# Nanobody design against a MoaD/ThiS family protein

A tyrosine on a β-strand, close to a helix bearing a leucine and a histidine, marked the site addressed on this MoaD/ThiS family protein from Eubacteriales. All structures and effects on binding described here came from computation, not from experiment.

Target sequence: MVSVKLFGALRLRSGLKEYQLEARNLTELFSQLAELSAHTGMEQVTVRELRSCIISINGKQCGPRHALRDGDAVVLLTPASGG

Starting nanobody (VHH): QVQLVESGGGLVQAGDSLTLSCAASGRTSSLFVMGWFRQHPGKEREFVASILLPIGPPYYADSVKGRFTISRDDVKNMVYLQMNSLKPEDTAVYYCAAITGPTISRRPEYYDYWGQGTQVTVSS

The two are predicted to dock like this:
């Protein structure tokens, strides 16, 4: 089981906030989040958009396909727009 | 402080359809997931289906995909399991279960509330 929290513009646009779910890597996590976004009543987001976030696992920044272990805490931050 | 009550179980023939219902009462606004598990004689409970409240997505065990449909009536706080093309292998006690945290899981240990179960028996 991993936890994920979203912050920034992607959180506001998609309605995705925080979840605990099973995922073996970030690719599986992003697929589930993209599907969930279709059911928030707000803007659906894509796996590509999720990969473009600043991604941390347990406070350490990582790449968009990183493996996940039970108990990992994932944070997805959308960079602020240029203005 | 959530109560779950199942209904709709019974004895049917192979190939028949059956709809199970789960009524939730109490502090239902905190419910995040509702779902169904089943327990075959002498076996552990196994995941059947779940749905994220209020509007999905649904999730299904591979053994029931295409035959079973989980759905939600948010106004009535009801969750339904439509079971089509029933097989003798579907014979089990079916349990409604629910999660209150923002957790999505097929594992029974993450479910906070459980109904008492309803028997479904499929004869050949």
């Amino acid at each position: 089981m991993v936890s994920v929290k979203l912050f920034g513009a992607l959180r506001l646009r998609s309605g995705l906030k925080e979840y605990q779910l099973e995922a073996r890597n970030l690719t599986e996590l992003f697929s589930q989040l993209a599907e969930l976004s279709a059911h928030t009543g707000m803007e659906q987001v894509t796996v590509r958009e999720l990969r473009s976030c600043i991604i941390s696992i347990n406070g350490k920044q990582c790449g968009p396909r990183h493996a996940l272990r039970d108990g990992d805490a994932v944070v997805l931050l959308t960079p602020a727009s240029g203005g | 402080q959530v109560q779950l009550v199942e209904s709709g179980g019974g004895l049917v023939q192979a190939g028949d359809s059956l709809t199970l219902s789960c009524a939730a009462s109490g502090r239902t606004s905190s419910l995040f997931v509702m779902g169904w598990f089943r327990q075959h004689p002498g076996k552990e409970r196994e995941f059947v289906a779940s749905i994220l409240l209020p509007i999905g997505p649904p999730y299904y065990a591979d053994s029931v995909k295409g035959r079973f449909t989980i759905s939600r009536d948010d106004v009535k706080n009801m969750v339904y399991l439509q079971m089509n093309s029933l097989k003798p292998e579907d014979t089990a006690v079916y349990y409604c279960a629910a999660i209150t945290g923002p957790t999505i899981s097929r594992r029974p240990e993450y479910y906070d509330y459980w109904g008492q179960g309803t028997q479904v028996t499929v004869s050949s």

Numbering ran sequentially along each chain, without an antibody scheme. Initially, the nanobody's CDR3 followed the target strand from Glu18 to Gln20 and reached Met1 and Glu22. CDR2 lay against the target helix at Glu35, Leu36 and His39, and CDR1 Phe32 met target Tyr19. Each round mutated the reference, meaning the best nanobody so far, and was compared with it.

## Round 1: I55L/P57I

I55L/P57I in CDR2 was predicted to be damaging. Ile55 had rested on target His39 and hydrogen-bonded to it through the backbone, while Pro57 covered Glu35, Leu36 and His39. The variant could not be placed reliably, so keeping both positions hydrophobic was apparently not enough.

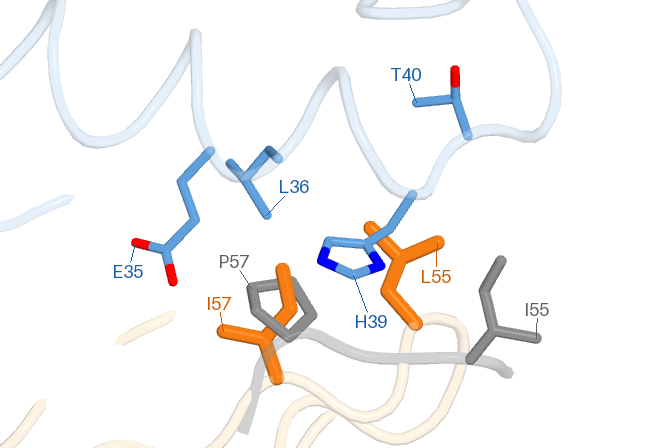
I55L/P57I beside target Glu35, Leu36, His39 and Thr40, with old side chains gray, new ones orange and target residues blue. In every panel, a dashed line is a polar contact in that particular model; the text goes by what most predictions agree on, which may be fewer bonds.

## Round 2: G56R

G56R was expected to reduce affinity. Gly56 in CDR2 had only grazed target His39, and the arginine variant gave no dependable model of the complex. The loop may have needed glycine's backbone freedom or lacked room for a long side chain.

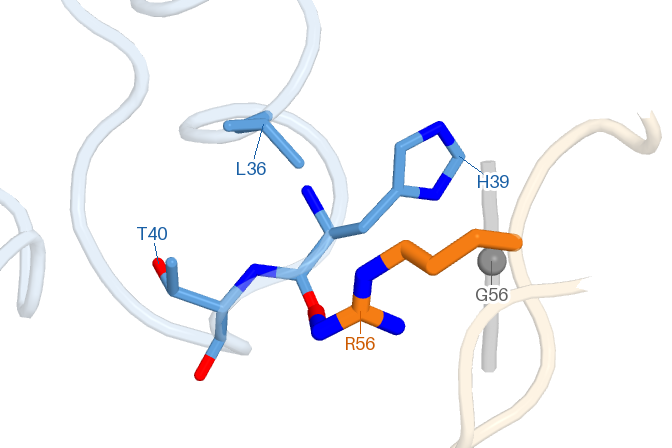
G56R with target Leu36, His39 and Thr40.

## Round 3: T103I

With T103I in CDR3, the nanobody was predicted to bind better, and this became the reference. Threonine had touched target Met1 and Gln20 and hydrogen-bonded to the latter. Isoleucine kept only the packing against Gln20, suggesting that a nonpolar, β-branched residue suited this strand better than a hydroxyl did.

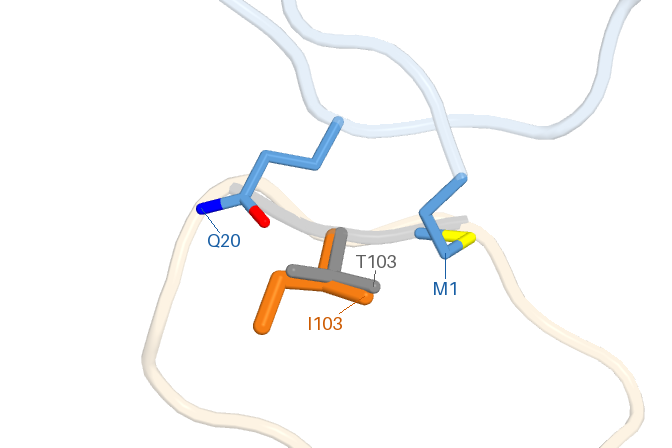
T103I with target Met1 and Gln20.

## Round 4: I55Y/P57M

I55Y/P57M was predicted to be strongly advantageous and was carried forward. Where Ile55 had met only target His39, Tyr55 lay against Tyr19, Leu36, His39 and Thr40 and hydrogen-bonded to Tyr19. Met57 preserved the proline's helix contacts, and binder Pro102 gained contact with Tyr19. An aromatic ring bridging strand and helix plausibly helped, although the two mutations were not separated.

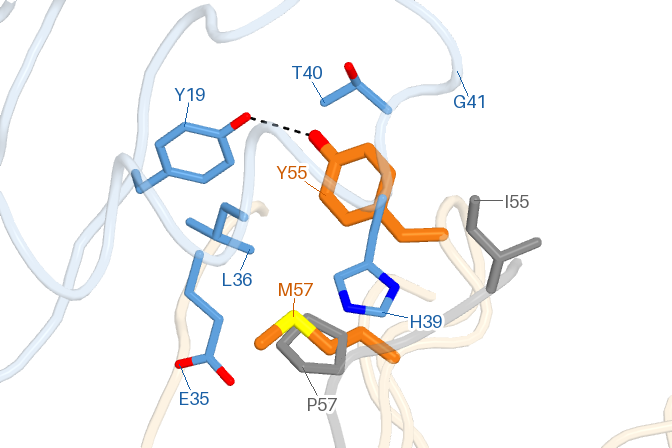
I55Y/P57M with target Tyr19, Glu35, Leu36, His39 and Thr40.

## Round 5: P102N

P102N in CDR3 was predicted to be tolerated, with no gain, and the reference stood. Asparagine kept proline's contact with target Tyr19 and its backbone pairing with Gln20, adding hydrogen bonds to Gln20 and the Glu18 backbone. These may have been offset by lost packing, both here against Glu18 and between binder Ile104 and target Leu36.

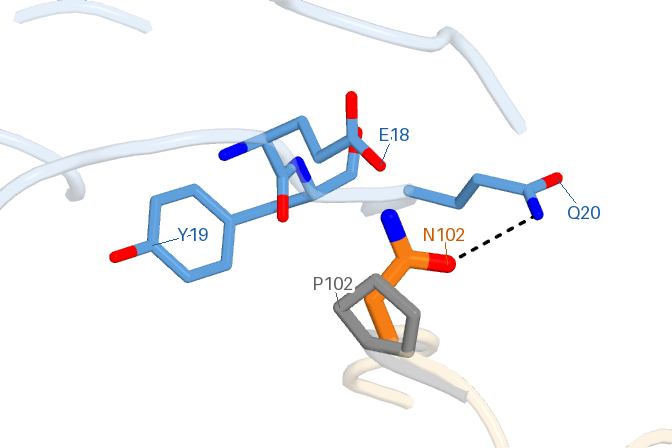
P102N with target Glu18, Tyr19 and Gln20.

## Round 6: I103V

Predicted affinity was essentially unchanged by I103V, and isoleucine stayed. Valine leaned on target Gln20 just as isoleucine had, consistent with either nonpolar, β-branched side chain serving here.

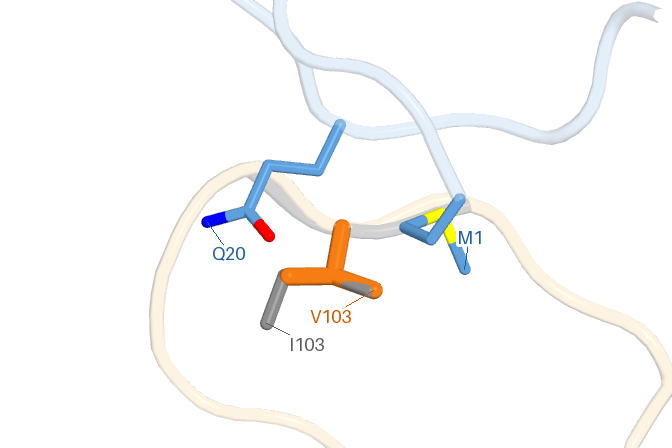
I103V with target Met1 and Gln20.

## Round 7: V33A/E109K

V33A/E109K was expected to enhance affinity and became the new reference. Neither position 33 in CDR1 nor 109 in CDR3 touched the target consistently, before or after, and binder Ile104 lost contact with target Leu36. The contacts did not explain the gain, which could have reflected loop shape or overall charge.

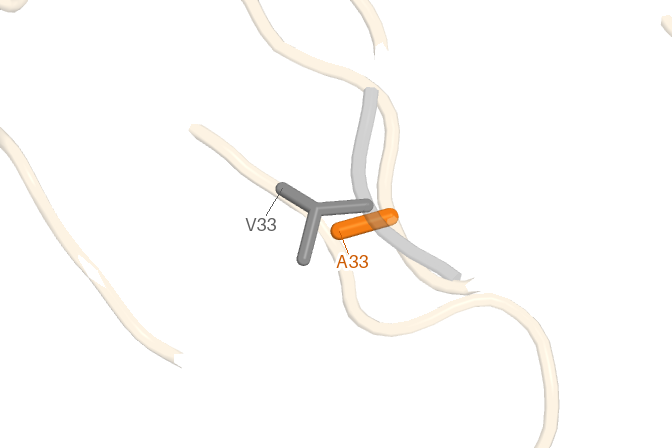
V33A, with no target residue near enough to draw.

## Round 8: F32S/Y110T

F32S/Y110T was predicted to bind much worse. Phe32 had lain against target Tyr19, and Tyr110 in CDR3 against Met1. With small polar residues replacing both rings, no reliable binding pose emerged. Lost nonpolar coverage was a likely cause, though either mutation could have been responsible.

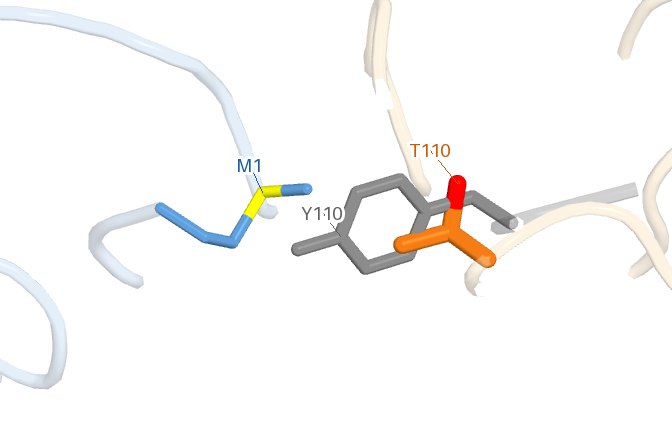
Y110T with target Met1.

## Round 9: T100A/G101A

T100A/G101A was predicted to be tolerated but offered no advantage, so it was not kept. These CDR3 positions had no persistent target contact in either form, and the loop seemed able to accommodate alanine at both.

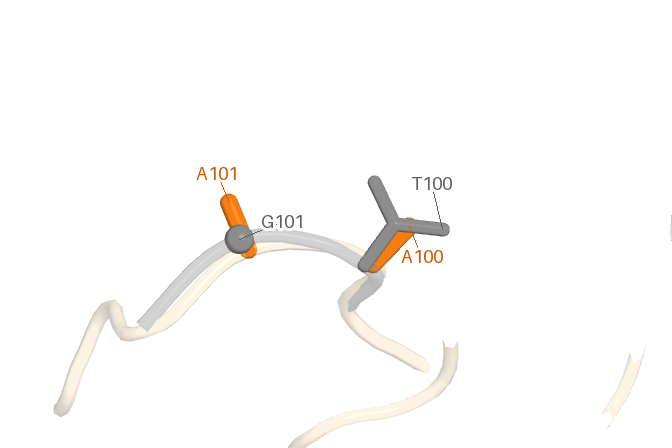
T100A/G101A, with no target residue near enough to draw.

## Round 10: S105Y/Y110F

A large drop in affinity was expected from S105Y/Y110F in CDR3. Ser105 had merely brushed target Met1, whereas Tyr105 pressed against Met1 and Glu22. Phe110 still met Met1, and binder Ile104 regained target Leu36. The added contacts did not account for the loss; crowding at 105 or the missing hydroxyl at 110 may have contributed.

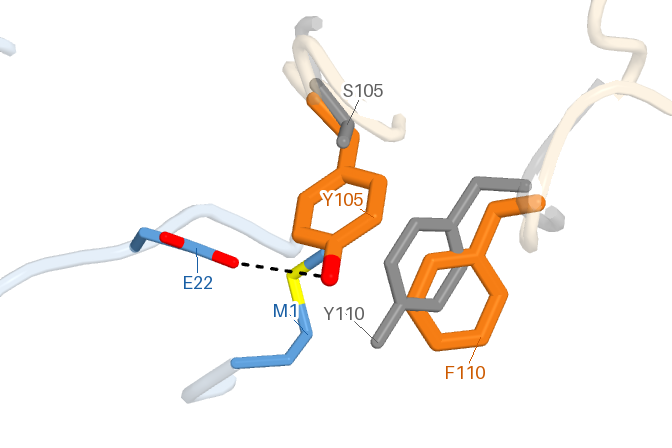
S105Y/Y110F with target Met1 and Glu22.

## Round 11: M57S/P102Y

M57S/P102Y was predicted to be severely damaging. Ser57 retained target His39 but no longer reached Glu35 or Leu36. Tyr102 kept proline's contacts with Tyr19 and the Gln20 backbone, and binder Arg107 gained packing against target Glu22. Uncovering the helix was the most visible cost, but the tyrosine may have shared the blame.

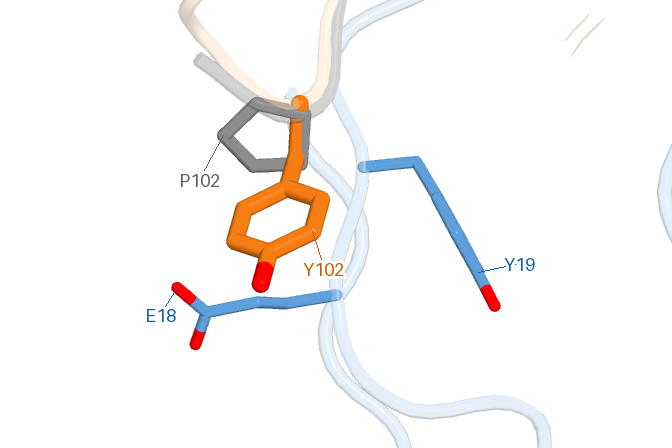
P102Y with target Glu18 and Tyr19.

## Round 12: P102E/S105Y

The P102E/S105Y variant was predicted to bind far worse. It had no trustworthy pose to compare with Pro102's contacts at target Tyr19 and Gln20, or Ser105's light touch on Met1. Glutamate may have been repelled by target Glu18, and Tyr105 had also featured in the loss of round 10.

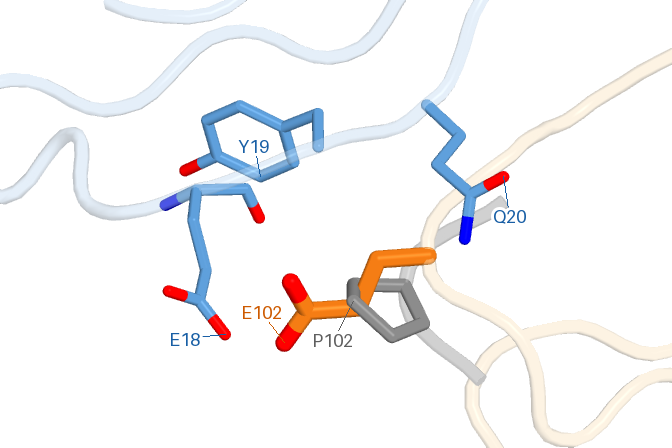
P102E, laid onto the earlier design's pose, with target Glu18, Tyr19 and Gln20.

## Round 13: Y55W/P102N

Y55W/P102N was expected to reduce affinity. Trp55 covered the same target residues as tyrosine but lacked its hydrogen bond to Tyr19. Asn102 kept proline's contacts and again bonded to the target's Glu18 backbone. Since P102N alone had been neutral in an earlier reference, tryptophan was the likelier cause.

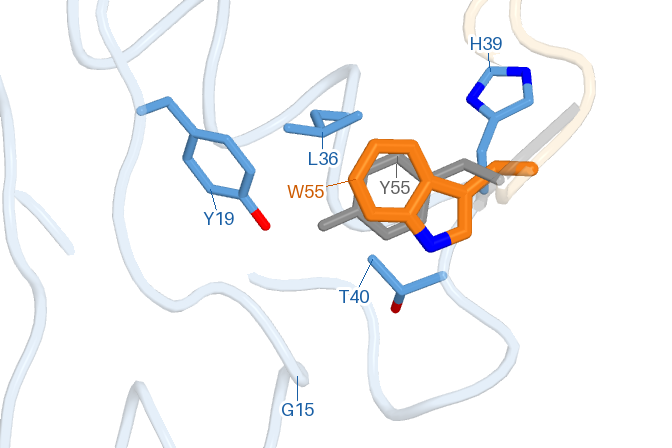
Y55W with target Tyr19, Leu36, His39 and Thr40.

## Round 14: P102R/S105A

For P102R/S105A, the predicted effect was damaging. Arg102 preserved the contacts with target Tyr19 and the Gln20 backbone, and Ala105 skimmed Met1 as serine had. These unchanged contacts left the decline unexplained.

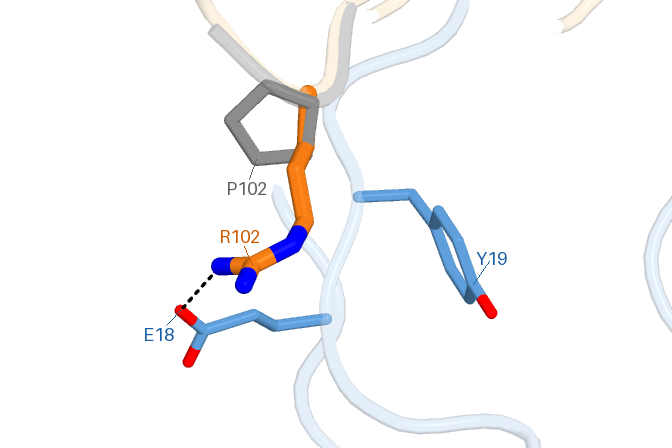
P102R with target Glu18 and Tyr19.

## Round 15: I104V

Shortening a CDR3 side chain with I104V gave a nanobody predicted to bind worse. Both residues paired with the target's Gln20 backbone and sat against Leu21. Valine, one carbon smaller, probably filled this hydrophobic spot less completely.

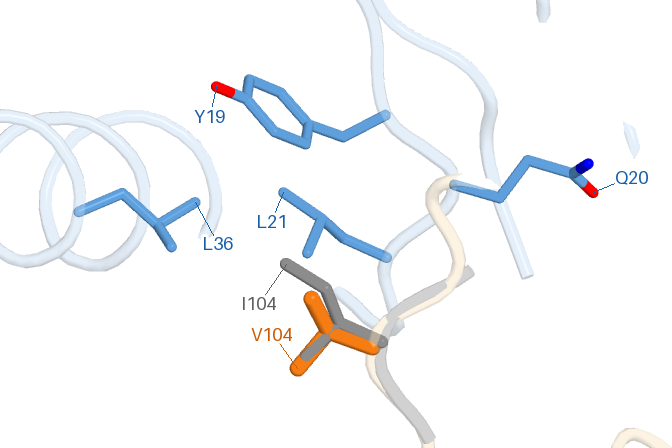
I104V with target Tyr19, Gln20, Leu21 and Leu36.

## Round 16: Y111F

Y111F was predicted to be tolerated without improving on the reference. Neither ring at this CDR3 position made lasting contact with the target, so the hydroxyl appeared dispensable.

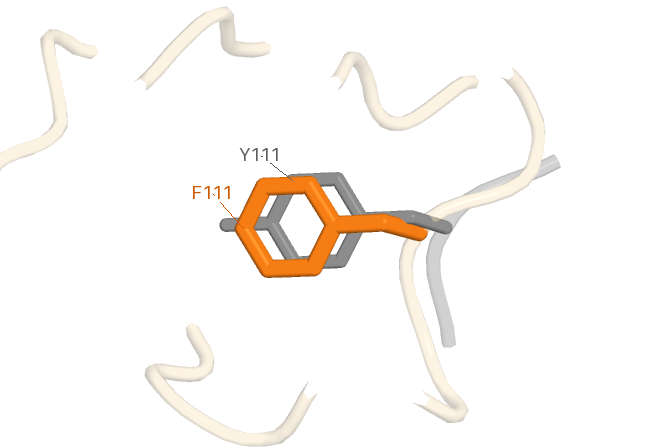
Y111F, with no target residue near enough to draw.

## Round 17: T100A

T100A alone was expected to leave affinity about the same and was not adopted. As in round 9, neither threonine nor alanine engaged the target steadily.

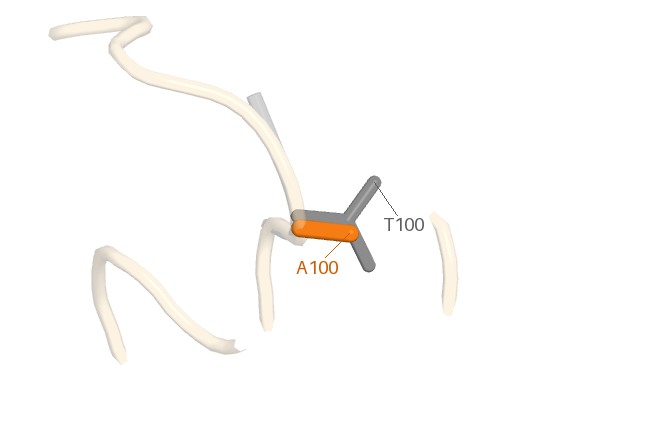
T100A, with no target residue near enough to draw.

## Round 18: Y55H

Histidine in place of tyrosine, Y55H, was predicted to be damaging. It kept a hydrogen bond to target Tyr19 and contact with Tyr19, Leu36 and His39, but fell short of Thr40. Binder Pro102 also lost contact with Tyr19. Together with round 13, this suggested that both reach and hydrogen bonding mattered at 55.

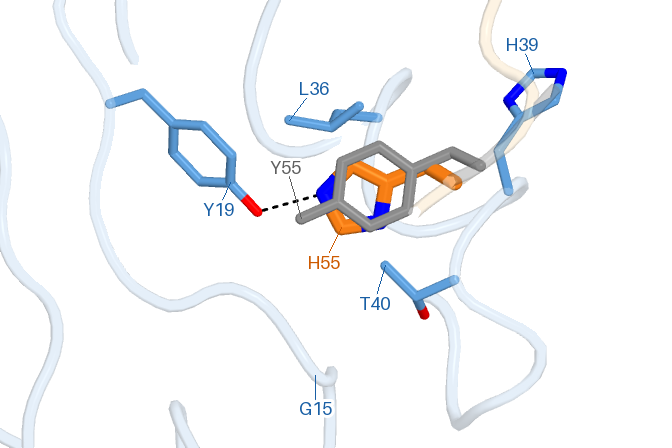
Y55H with target Tyr19, Leu36, His39 and Thr40.

## Round 19: I104D

I104D was expected to reduce affinity sharply. Isoleucine had paired with the target's Gln20 backbone and rested on Leu21, whereas the aspartate variant could not be positioned with confidence. Burying a charge against leucine would be costly, which fitted the hydrophobic preference inferred in round 15.

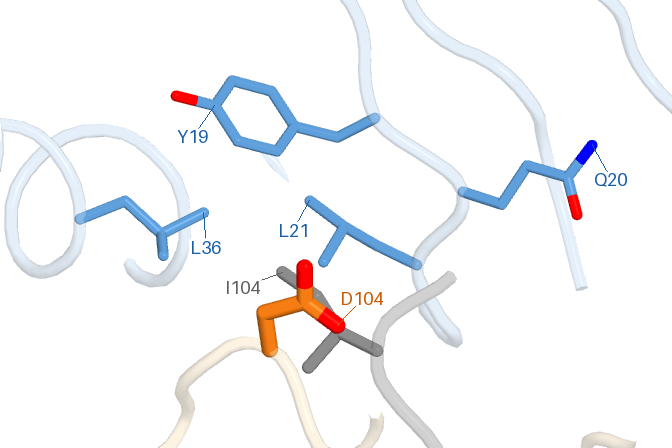
I104D with target Tyr19, Gln20, Leu21 and Leu36.

## The resulting design

The best design was the reference from round 7, carrying V33A/I55Y/P57M/T103I/E109K. It had a confidently modelled interface and was predicted to bind far better than the starting nanobody.

Final sequence: QVQLVESGGGLVQAGDSLTLSCAASGRTSSLFAMGWFRQHPGKEREFVASILLPYGMPYYADSVKGRFTISRDDVKNMVYLQMNSLKPEDTAVYYCAAITGPIISRRPKYYDYWGQGTQVTVSS

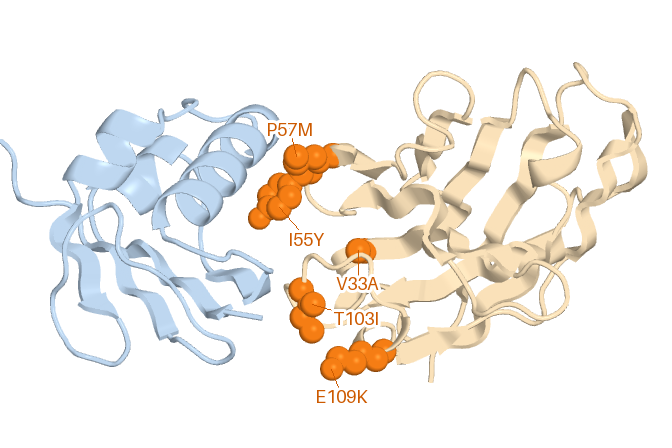
The whole final complex, with the target pale blue, the binder pale orange and side chains that differ from the start as orange spheres.

## What the predictions favored

Along the target strand, the predictions favored backbone pairing of binder residues 102 and 104 with Gln20. They preferred proline or asparagine at 102, isoleucine or valine at 103, and isoleucine at 104 against target Leu21.

Between strand and helix, they favored tyrosine at 55, hydrogen-bonded to target Tyr19 and reaching Leu36, His39 and Thr40. Beside it belonged Gly56 and a residue such as Met57 that covered target Glu35, Leu36 and His39. Binder Phe32 against target Tyr19, Tyr110 against Met1 and a salt bridge from Arg107 to Glu22 completed the interface. Ala33 and Lys109 helped as a pair without steady target contact.

The predictions argued against arginine at 56, histidine and probably tryptophan at 55, and a smaller or acidic residue at 104. On evidence from paired mutations only, they also discouraged bulky or charged residues at 102, tyrosine at 105, serine at 57, and removing the rings at 32 and 110.